The nanobody covered a patch of SepF, a cell division protein from Mycoplasmatota, where exposed β-strands carried hydrophobic side chains, bordered by acidic loops and parts of nearby helices. All structures and binding effects described here were inferred by computation rather than observed.

Target sequence: MAKNKKAFDRVEFVLFNDDIDVLKTADKLLEGRPLIVNFEEFDKIEANKILTFLSGVIYALDGEIEQIQDKIFLFATKEDYKDGSLRKFVREHKE

Starting nanobody: QVQLQESGGGLVQAGGSLRLSCAASGSDSSIIEGGWYRQAPGKQREFVAISAGTLTFYAGSVKGRFTISRDNAKNTVYLQMNSLEPEDTAVYYCNVGIDRKRYWGQGTQVTVSA

Predicted starting complex, target first:
């Protein structure tokens, strides 16, 4: 049996900035990669537009969004949450 | 023009420590997110550590041994690496988000001998 890779170990960090394509970010979610997305470089209006779009994507995947800090969010599916690693991480860093 | 200067790599025996530094120049803006990645020969580049806001996050293989920090006054990201093992041997790359863009360092070699 291969070493179990926890959902947390598959997380990709995405800092939204001028170089990031929102559709490619959504593709990562569609491929089953949990994401921690940082909107700190965006104002509230810009961040909410992107957050709203990605929320629809994660909803379609039977997933949820969890806010870790003011502008930092975890996007993951219910399947990813099953091993508890993501929930533990959020609990340790939630503000 | 943002430029990154990496330093602190080298050869160390197992059990030893190194401190990597990555200083950003060419911008008045602070680093928003700083991270370290590594690539061993024949392997894909892998995540090591990241500092974003007050959040720090580590790959499972380095948690407890490595500590990432930032000094925004010096616009520098650090990686303190303790209890080094031969499996930590890799080229280490810093990665920073600054001025709404992401930049990669050129890489610094870390070699851990038995």
């Amino acid at each position: 049996m291969a070493k179990n890779k926890k959902a947390f170990d598959r997380v990709e960090f995405v800092l939204f900035n001028d170089d990031i394509d929102v559709l490619k970010t959504a593709d990562k979610l569609l491929e089953g990669r949990p994401l921690i997305v940082n909107f700190e470089e965006f104002d509230k209006i810009e961040a909410n537009k992107i957050l709203t779009f990605l929320s629809g994507v994660i909803y379609a995947l039977d997933g949820e969004i969890e806010q870790i800090q003011d502008k930092i969010f975890l996007f993951a599916t219910k399947e990813d949450y099953k091993d508890g690693s993501l929930r533990k991480f959020v609990r340790e860093h939630k503000e | 023009q943002v430029q990154l200067q990496e330093s602190g790599g080298g050869l160390v025996q197992a059990g030893g420590s190194l401190r990597l530094s990555c200083a950003a120049s060419g911008s008045d803006s602070s680093i928003i997110e700083g991270g370290w990645y590594r690539q061993a020969p024949g392997k894909q580049r892998e995540f090591v550590a990241i500092s974003a806001g007050t959040l720090t996050f580590y790959a499972g293989s380095v948690k407890g041994r490595f500590t990432i920090s930032r000094d925004n006054a010096k616009n520098t990201v650090y990686l303190q690496m303790n209890s080094l093992e031969p499996e930590d041997t890799a080229v280490y790359y810093c990665n920073v988000g600054i001025d709404r863009k992401r930049y990669w360092g050129q890489g610094t070699q870390v070699t851990v001998s038995a």

Residues are numbered sequentially along each chain, not by an antibody scheme. At the start, the binder's CDR2 and framework Phe47 lay over the target's Phe13, CDR1 reached its Leu15 and Asn38, and CDR3 met the loops bearing its Asp18 and Glu41.

The first mutant had isoleucine in place of Ala52, a CDR2 residue that only grazed the target's Asn38, Glu40, Gln69 and Ile72. Due to this substitution, the predicted interaction was reinforced, and the mutant became the working design. Ile52 packed against the target's Phe13, Asn38 and Ile72, probably filling space that alanine had left empty. The gain came despite a lost hydrogen bond between the binder's Thr56 backbone and the target's His93.

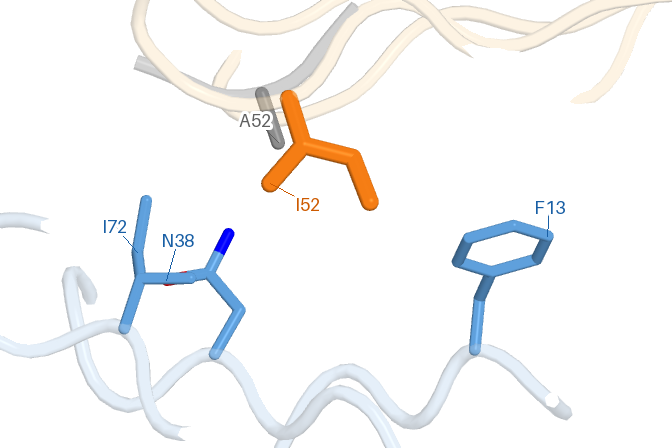
Isoleucine in place of Ala52 beside the target's Phe13, Asn38 and Ile72, with the old side chain gray, the new one orange and target residues blue. In every panel, a dashed line is a polar contact in that particular model; the text follows the consensus of the predictions, so the two can differ.

Next came leucine in place of Glu33, which rested on the target's Leu15 and Asn38 and hydrogen-bonded to the latter. Relative to the working design, this made the modelled interaction weaker. The binder adopted a different pose, with Leu33 on the target's Leu23. Leucine's side chain cannot hydrogen-bond, so the link to Asn38 may have helped set the original orientation.

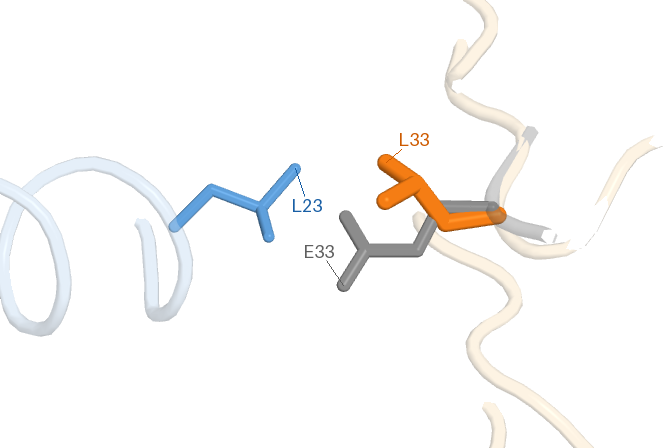
Leucine in place of Glu33 near the target's Leu23, with the earlier binder superposed on the mutant's pose.

Another mutant had tyrosine in place of Arg100. This CDR3 arginine formed a salt bridge with the target's Asp18, hydrogen-bonded to the backbone at Asp18 and Glu41, and lay against Phe42. The substitution appeared to leave predicted affinity lower. No reliable pose emerged, plausibly because a neutral ring could not replace a long cation between acidic loops.

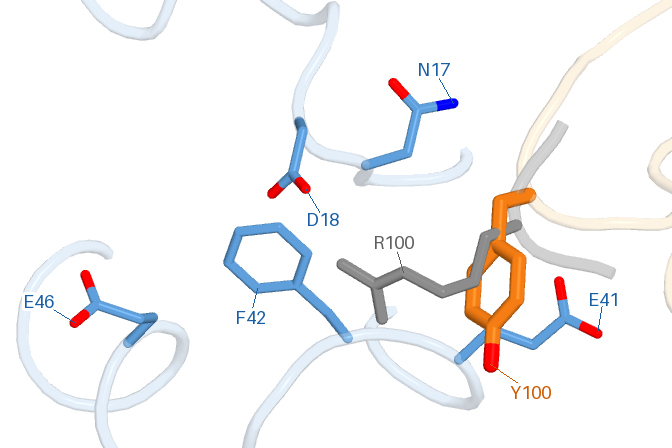
Tyrosine in place of Arg100, with the target's Asp18, Glu41, Phe42 and Glu46.

One mutant combined aspartate in place of Ile32, isoleucine in place of Lys101 and tyrosine in place of Arg102. Ile32 had packed on the target's Glu40 and Glu41, Lys101 had paired with its Asp19, and Arg102 had skimmed its Leu15, Asn17 and Asp19. The set was expected to weaken the complex greatly, and its placement was uncertain. Adding an acid and removing basic residues probably suited this acidic surface poorly, though no single substitution could be blamed.

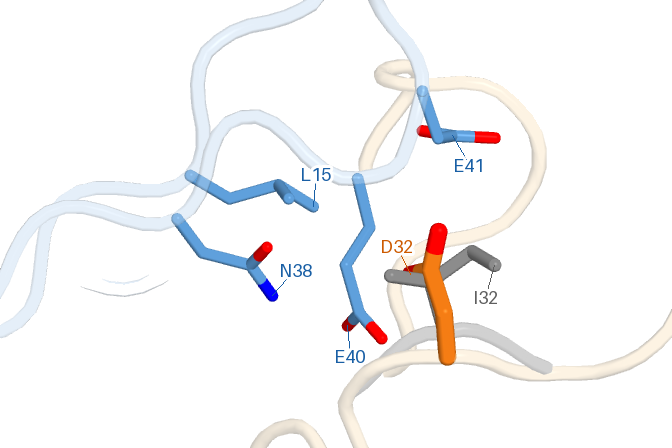
Aspartate in place of Ile32, superposed on the earlier pose near the target's Leu15, Glu40 and Glu41.

The next carried arginine in place of Ile50, arginine in place of Asp99 and lysine in place of Arg100. Ile50 had sat on the target's Phe13, Asp99 had brushed its Glu41, and Arg100 had joined its acidic loops. Our model suggested that these substitutions severely hindered recognition, leaving no dependable pose. A charge on the hydrophobic patch or the loss of arginine's branched hydrogen-bonding tip could each have contributed.

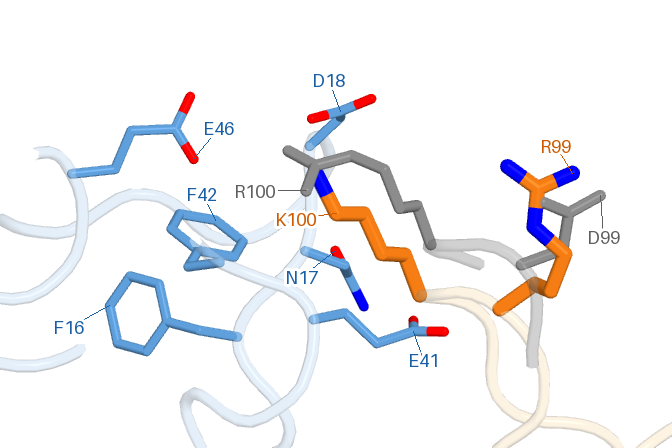
Lysine in place of Arg100 and arginine in place of Asp99, with the target's Asp18, Glu41, Phe42 and Glu46.

Methionine in place of Glu33, the partner of the target's Asn38, was then paired with tyrosine in place of Gly53, which lay just within reach of the target's Glu40, Gln69 and Ile72. Due to the pair, the computed interaction was badly undermined. The binder found no convincing position. The hydrogen bond to Asn38 was no longer possible, and the ring may also have crowded CDR2.

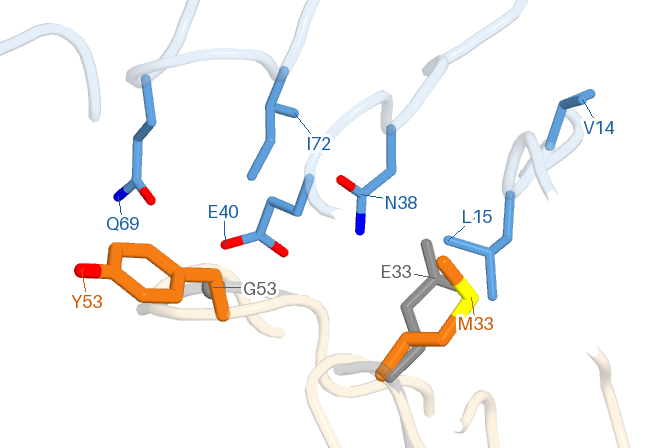
Methionine in place of Glu33 and tyrosine in place of Gly53, superposed on the earlier pose near the target's Leu15, Asn38, Gln69 and Ile72.

A further mutant had arginine in place of Ile52 and alanine in place of Thr54. The isoleucine had contacted the target's Phe13, Asn38 and Ile72, and the threonine had hydrogen-bonded to its Gln69. Relative to the working design, the predicted interaction was much weaker, with no trustworthy pose. Burying a charge or removing the hydroxyl might explain this, but the two were not separated.

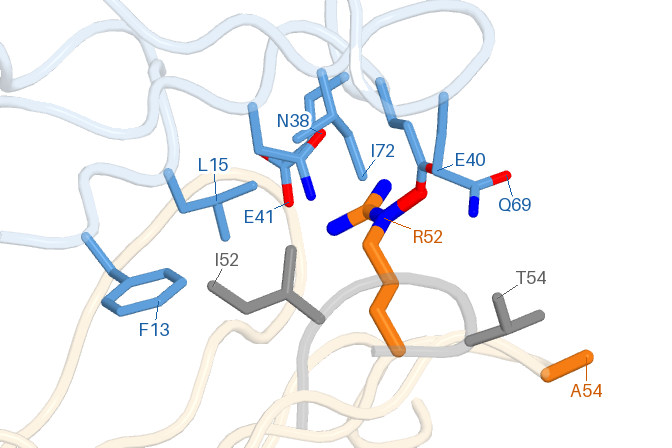
Arginine in place of Ile52 and alanine in place of Thr54, with the target's Phe13, Asn38, Gln69 and Ile72.

Phenylalanine in place of Glu33 again altered the contact with the target's Leu15 and Asn38. It seemed to leave computed affinity far lower. The model could not place the binder confidently, perhaps because the ring added bulk while offering Asn38 no polar partner.

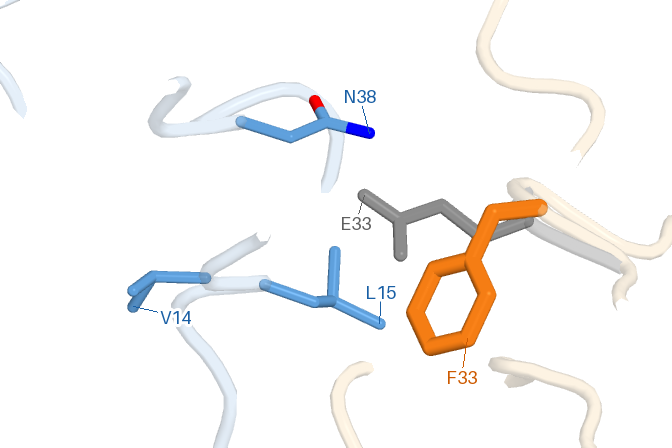
Phenylalanine in place of Glu33, superposed on the earlier pose beside the target's Val14, Leu15 and Asn38.

Methionine in place of Glu33 was also tried alone at that same contact. It was expected to weaken the complex greatly, and the pose was unresolved. This substitution was therefore enough to account for the earlier result with Tyr53. Since even a flexible hydrophobic chain fared poorly, the position probably needed polarity.

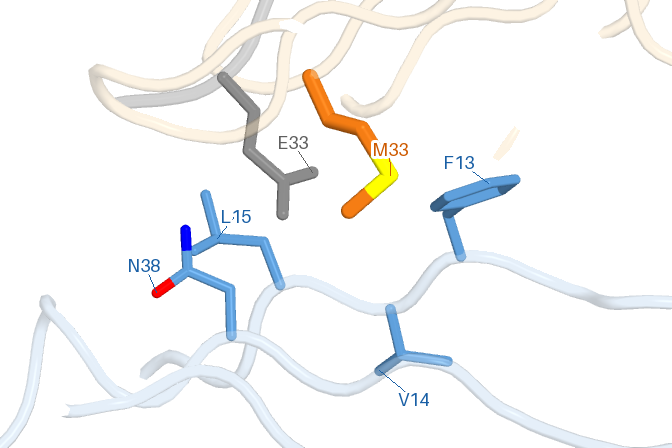
Methionine in place of Glu33, with the target's Phe13, Val14, Leu15 and Asn38.

Then came tyrosine in place of Ile52, which sat among the target's Phe13, Asn38 and Ile72. Our model suggested that this strongly hindered recognition. No credible pose remained, and the space that accommodated isoleucine was probably too small for an aromatic ring.

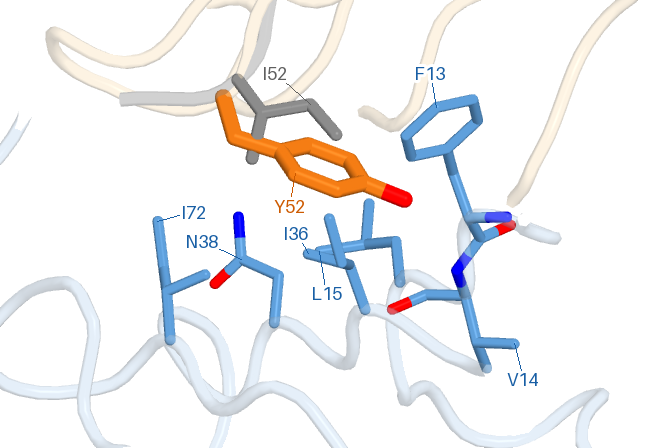
Tyrosine in place of Ile52, with the target's Phe13, Ile36, Asn38 and Ile72.

The following mutant had valine in place of Ile32, which leaned on the target's Glu40 and Glu41. Due to this substitution, the modelled interaction was reinforced, and Val32 entered the working design. It packed on the target's Leu15 and Glu41. The shorter branch may have seated CDR1 more comfortably, though the contacts gave no clear explanation.

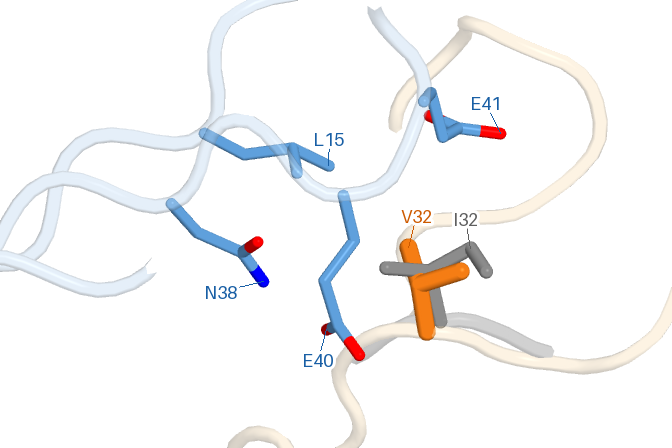
Valine in place of Ile32, with the target's Leu15, Asn38, Glu40 and Glu41.

Serine in place of Arg102 changed a residue that by then rested on the target's Leu15. Relative to the working design, it made the predicted interaction stronger, and it was kept. Ser102 hydrogen-bonded to the target's Asn17 and, through backbone, to Asp19, while the binder's Lys101 gained packing on Asp19. A small polar residue apparently let CDR3 settle against this loop.

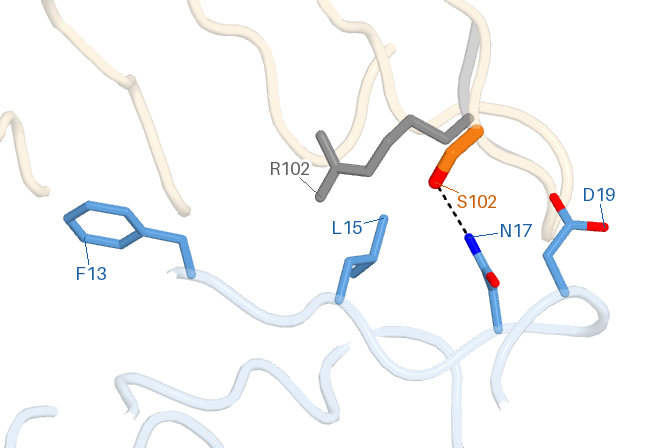
Serine in place of Arg102, with the target's Leu15, Asn17 and Asp19.

Arginine in place of Val32 was combined with threonine in place of Ile52. The valine had touched the target's Leu15 and Glu41, and the isoleucine its Phe13, Asn38 and Ile72. The pair appeared to leave predicted affinity much lower. Of those partners, Arg32 kept only Glu41 and Thr52 only Ile72, and the binder's Thr54 lost its bond to the target's Gln69. Thinner packing on the strands was a likely cause, which a new salt bridge from the binder's Lys63 to the target's Glu92 did not offset.

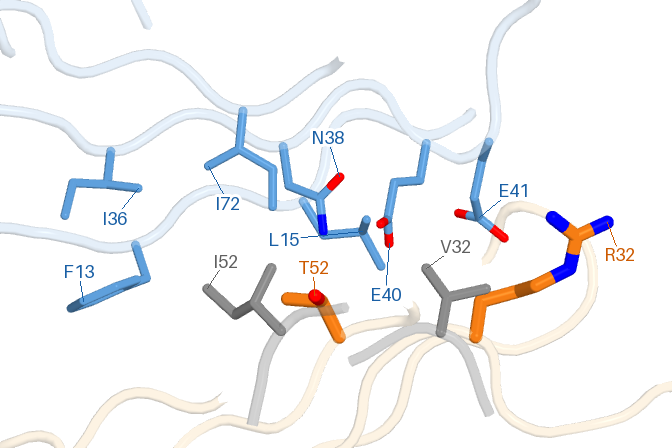
Threonine in place of Ile52 and arginine in place of Val32, with the target's Phe13, Leu15, Glu41 and Ile72.

Phenylalanine in place of Arg100 revisited the residue linking the target's Asp18, Glu41 and Phe42. It was expected to weaken the complex greatly. Phe100 kept its main-chain hydrogen bonds and its packing on Glu41, but lost the Asp18 salt bridge, the side-chain bond to Glu41's backbone and the Phe42 contact. As with tyrosine, this pointed to the importance of the arginine side chain itself.

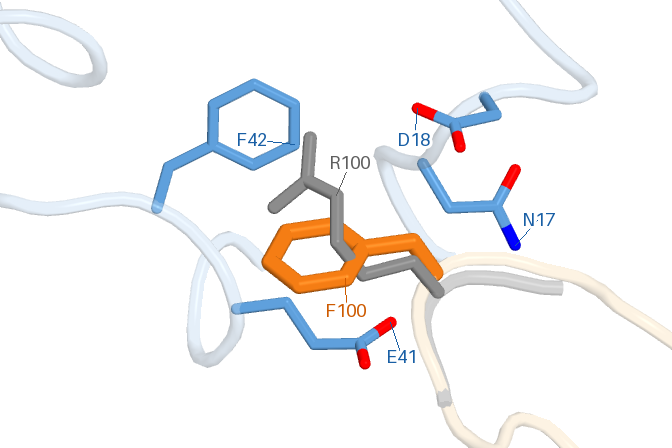
Phenylalanine in place of Arg100, with the target's Asn17, Asp18, Glu41 and Phe42.

Another mutant had arginine in place of Val32, histidine in place of Thr54 and tyrosine in place of Ile98. Val32 had packed on the target's Leu15 and Glu41, Thr54 had bonded to its Gln69, and Ile98 had scarcely reached its Glu41. Our model suggested that the set severely hindered recognition. Yet Arg32 kept the packing and added a salt bridge to Glu41, His54 held Gln69 through packing and a backbone bond, and Tyr98 stayed peripheral. These contacts did not explain the loss.

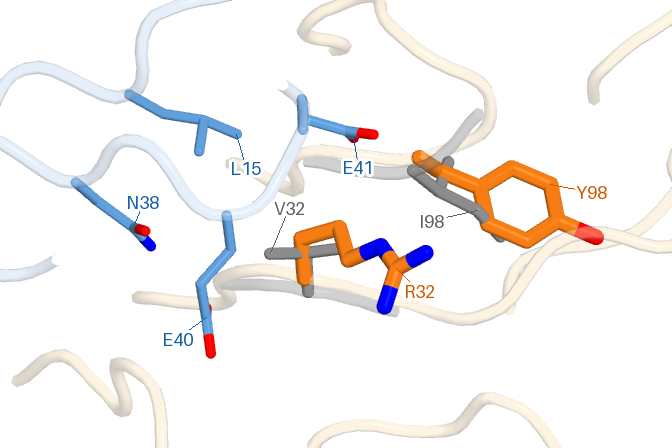
Arginine in place of Val32 and tyrosine in place of Ile98, with the target's Leu15, Glu40 and Glu41.

Glutamine in place of Glu33 came with lysine in place of Gly53. The glutamate had engaged the target's Leu15 and Asn38, while the glycine had grazed its Glu40 and Gln69. Due to the pair, the computed interaction was reinforced, and both were carried forward. Gln33 preserved the Leu15 packing and the Asn38 hydrogen bond. Lys53 lay along the target's Glu40 and Ile72 and bonded to the backbone of its Asp70. Both made the binder less negative, which may have suited the acidic surroundings, but neither could be credited alone.

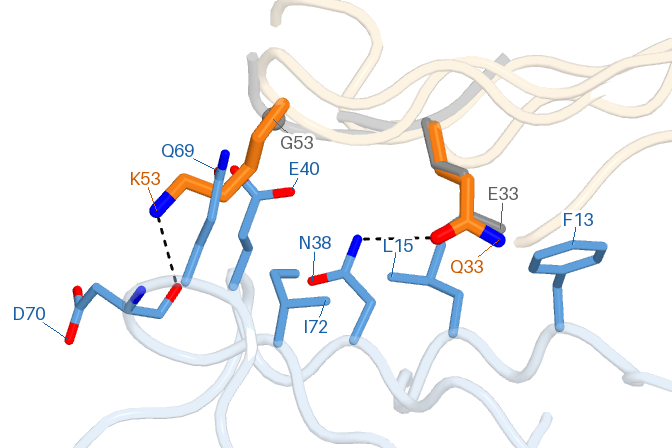
Glutamine in place of Glu33 and lysine in place of Gly53, with the target's Leu15, Asn38, Glu40, Asp70 and Ile72.

Methionine in place of Leu55 was tried with isoleucine in place of Phe57 and asparagine in place of Asp99. Leu55 had contacted the target's Ile68, Gln69 and His93, Phe57 its Phe8, Phe13, Ile36 and Phe89, and Asp99 its Glu41 through a backbone bond. Relative to the working design, the modelled interaction was stronger, and all were retained. Met55 traded Ile68 for Ile72, Ile57 kept the aromatic partners, and Asn99 kept the backbone bond, while the binder's Ile52 no longer packed on the target's Asn38. Removing a charge near Glu41 or refitting CDR2 may have helped, but the contributions were not isolated.

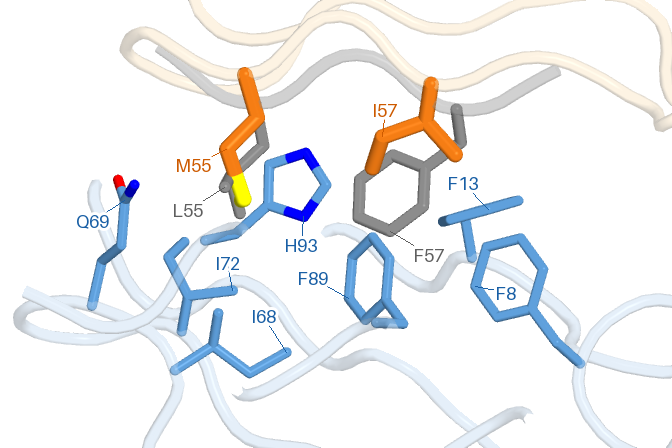
Methionine in place of Leu55 and isoleucine in place of Phe57, with the target's Phe8, Phe13, Gln69, Ile72, Phe89 and His93.

That mutant was the best design overall, with a confidently modelled interface and far better predicted binding than the start. It carried the substitutions Val32, Gln33, Ile52, Lys53, Met55, Ile57, Asn99 and Ser102.

Final nanobody: QVQLQESGGGLVQAGGSLRLSCAASGSDSSIVQGGWYRQAPGKQREFVAISIKTMTIYAGSVKGRFTISRDNAKNTVYLQMNSLEPEDTAVYYCNVGINRKSYWGQGTQVTVSA

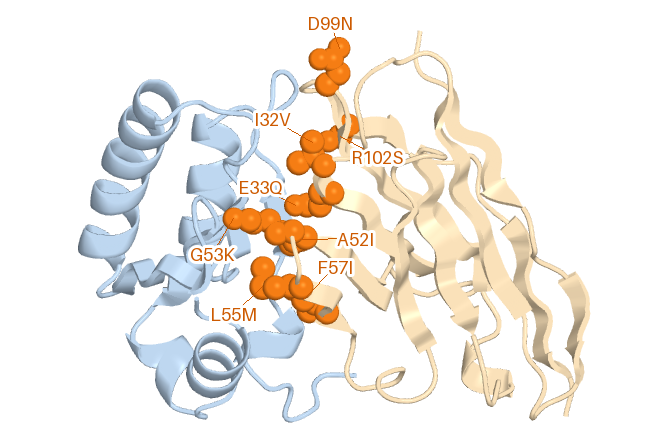
The final complex, with the target pale blue, the binder pale orange and side chains that differ from the start as orange spheres.

On this target, the predictions favored hydrophobic cover for Phe13, Ile72 and their neighbors, supplied by binder positions 47, 50, 52, 55 and 57, with isoleucine the best residue tried at 52. At binder position 33 they favored a polar group able to hydrogen-bond to the target's Asn38, and at 32 a compact valine. The acidic loops were best served by the binder's Arg100, reaching the target's Asp18, Glu41 and Glu46, and by a small polar residue at 102 facing the target's Asn17 and Asp19. The binder's Lys53 and Asn99 also appeared suitable, though only tested in combinations. The predictions argued against hydrophobic residues at 33 and aromatic rings at 52 or 100. Positive charge was no general remedy for the target's acidity, since every combination that put arginine at binder position 32, 50 or 52 was predicted to bind much worse.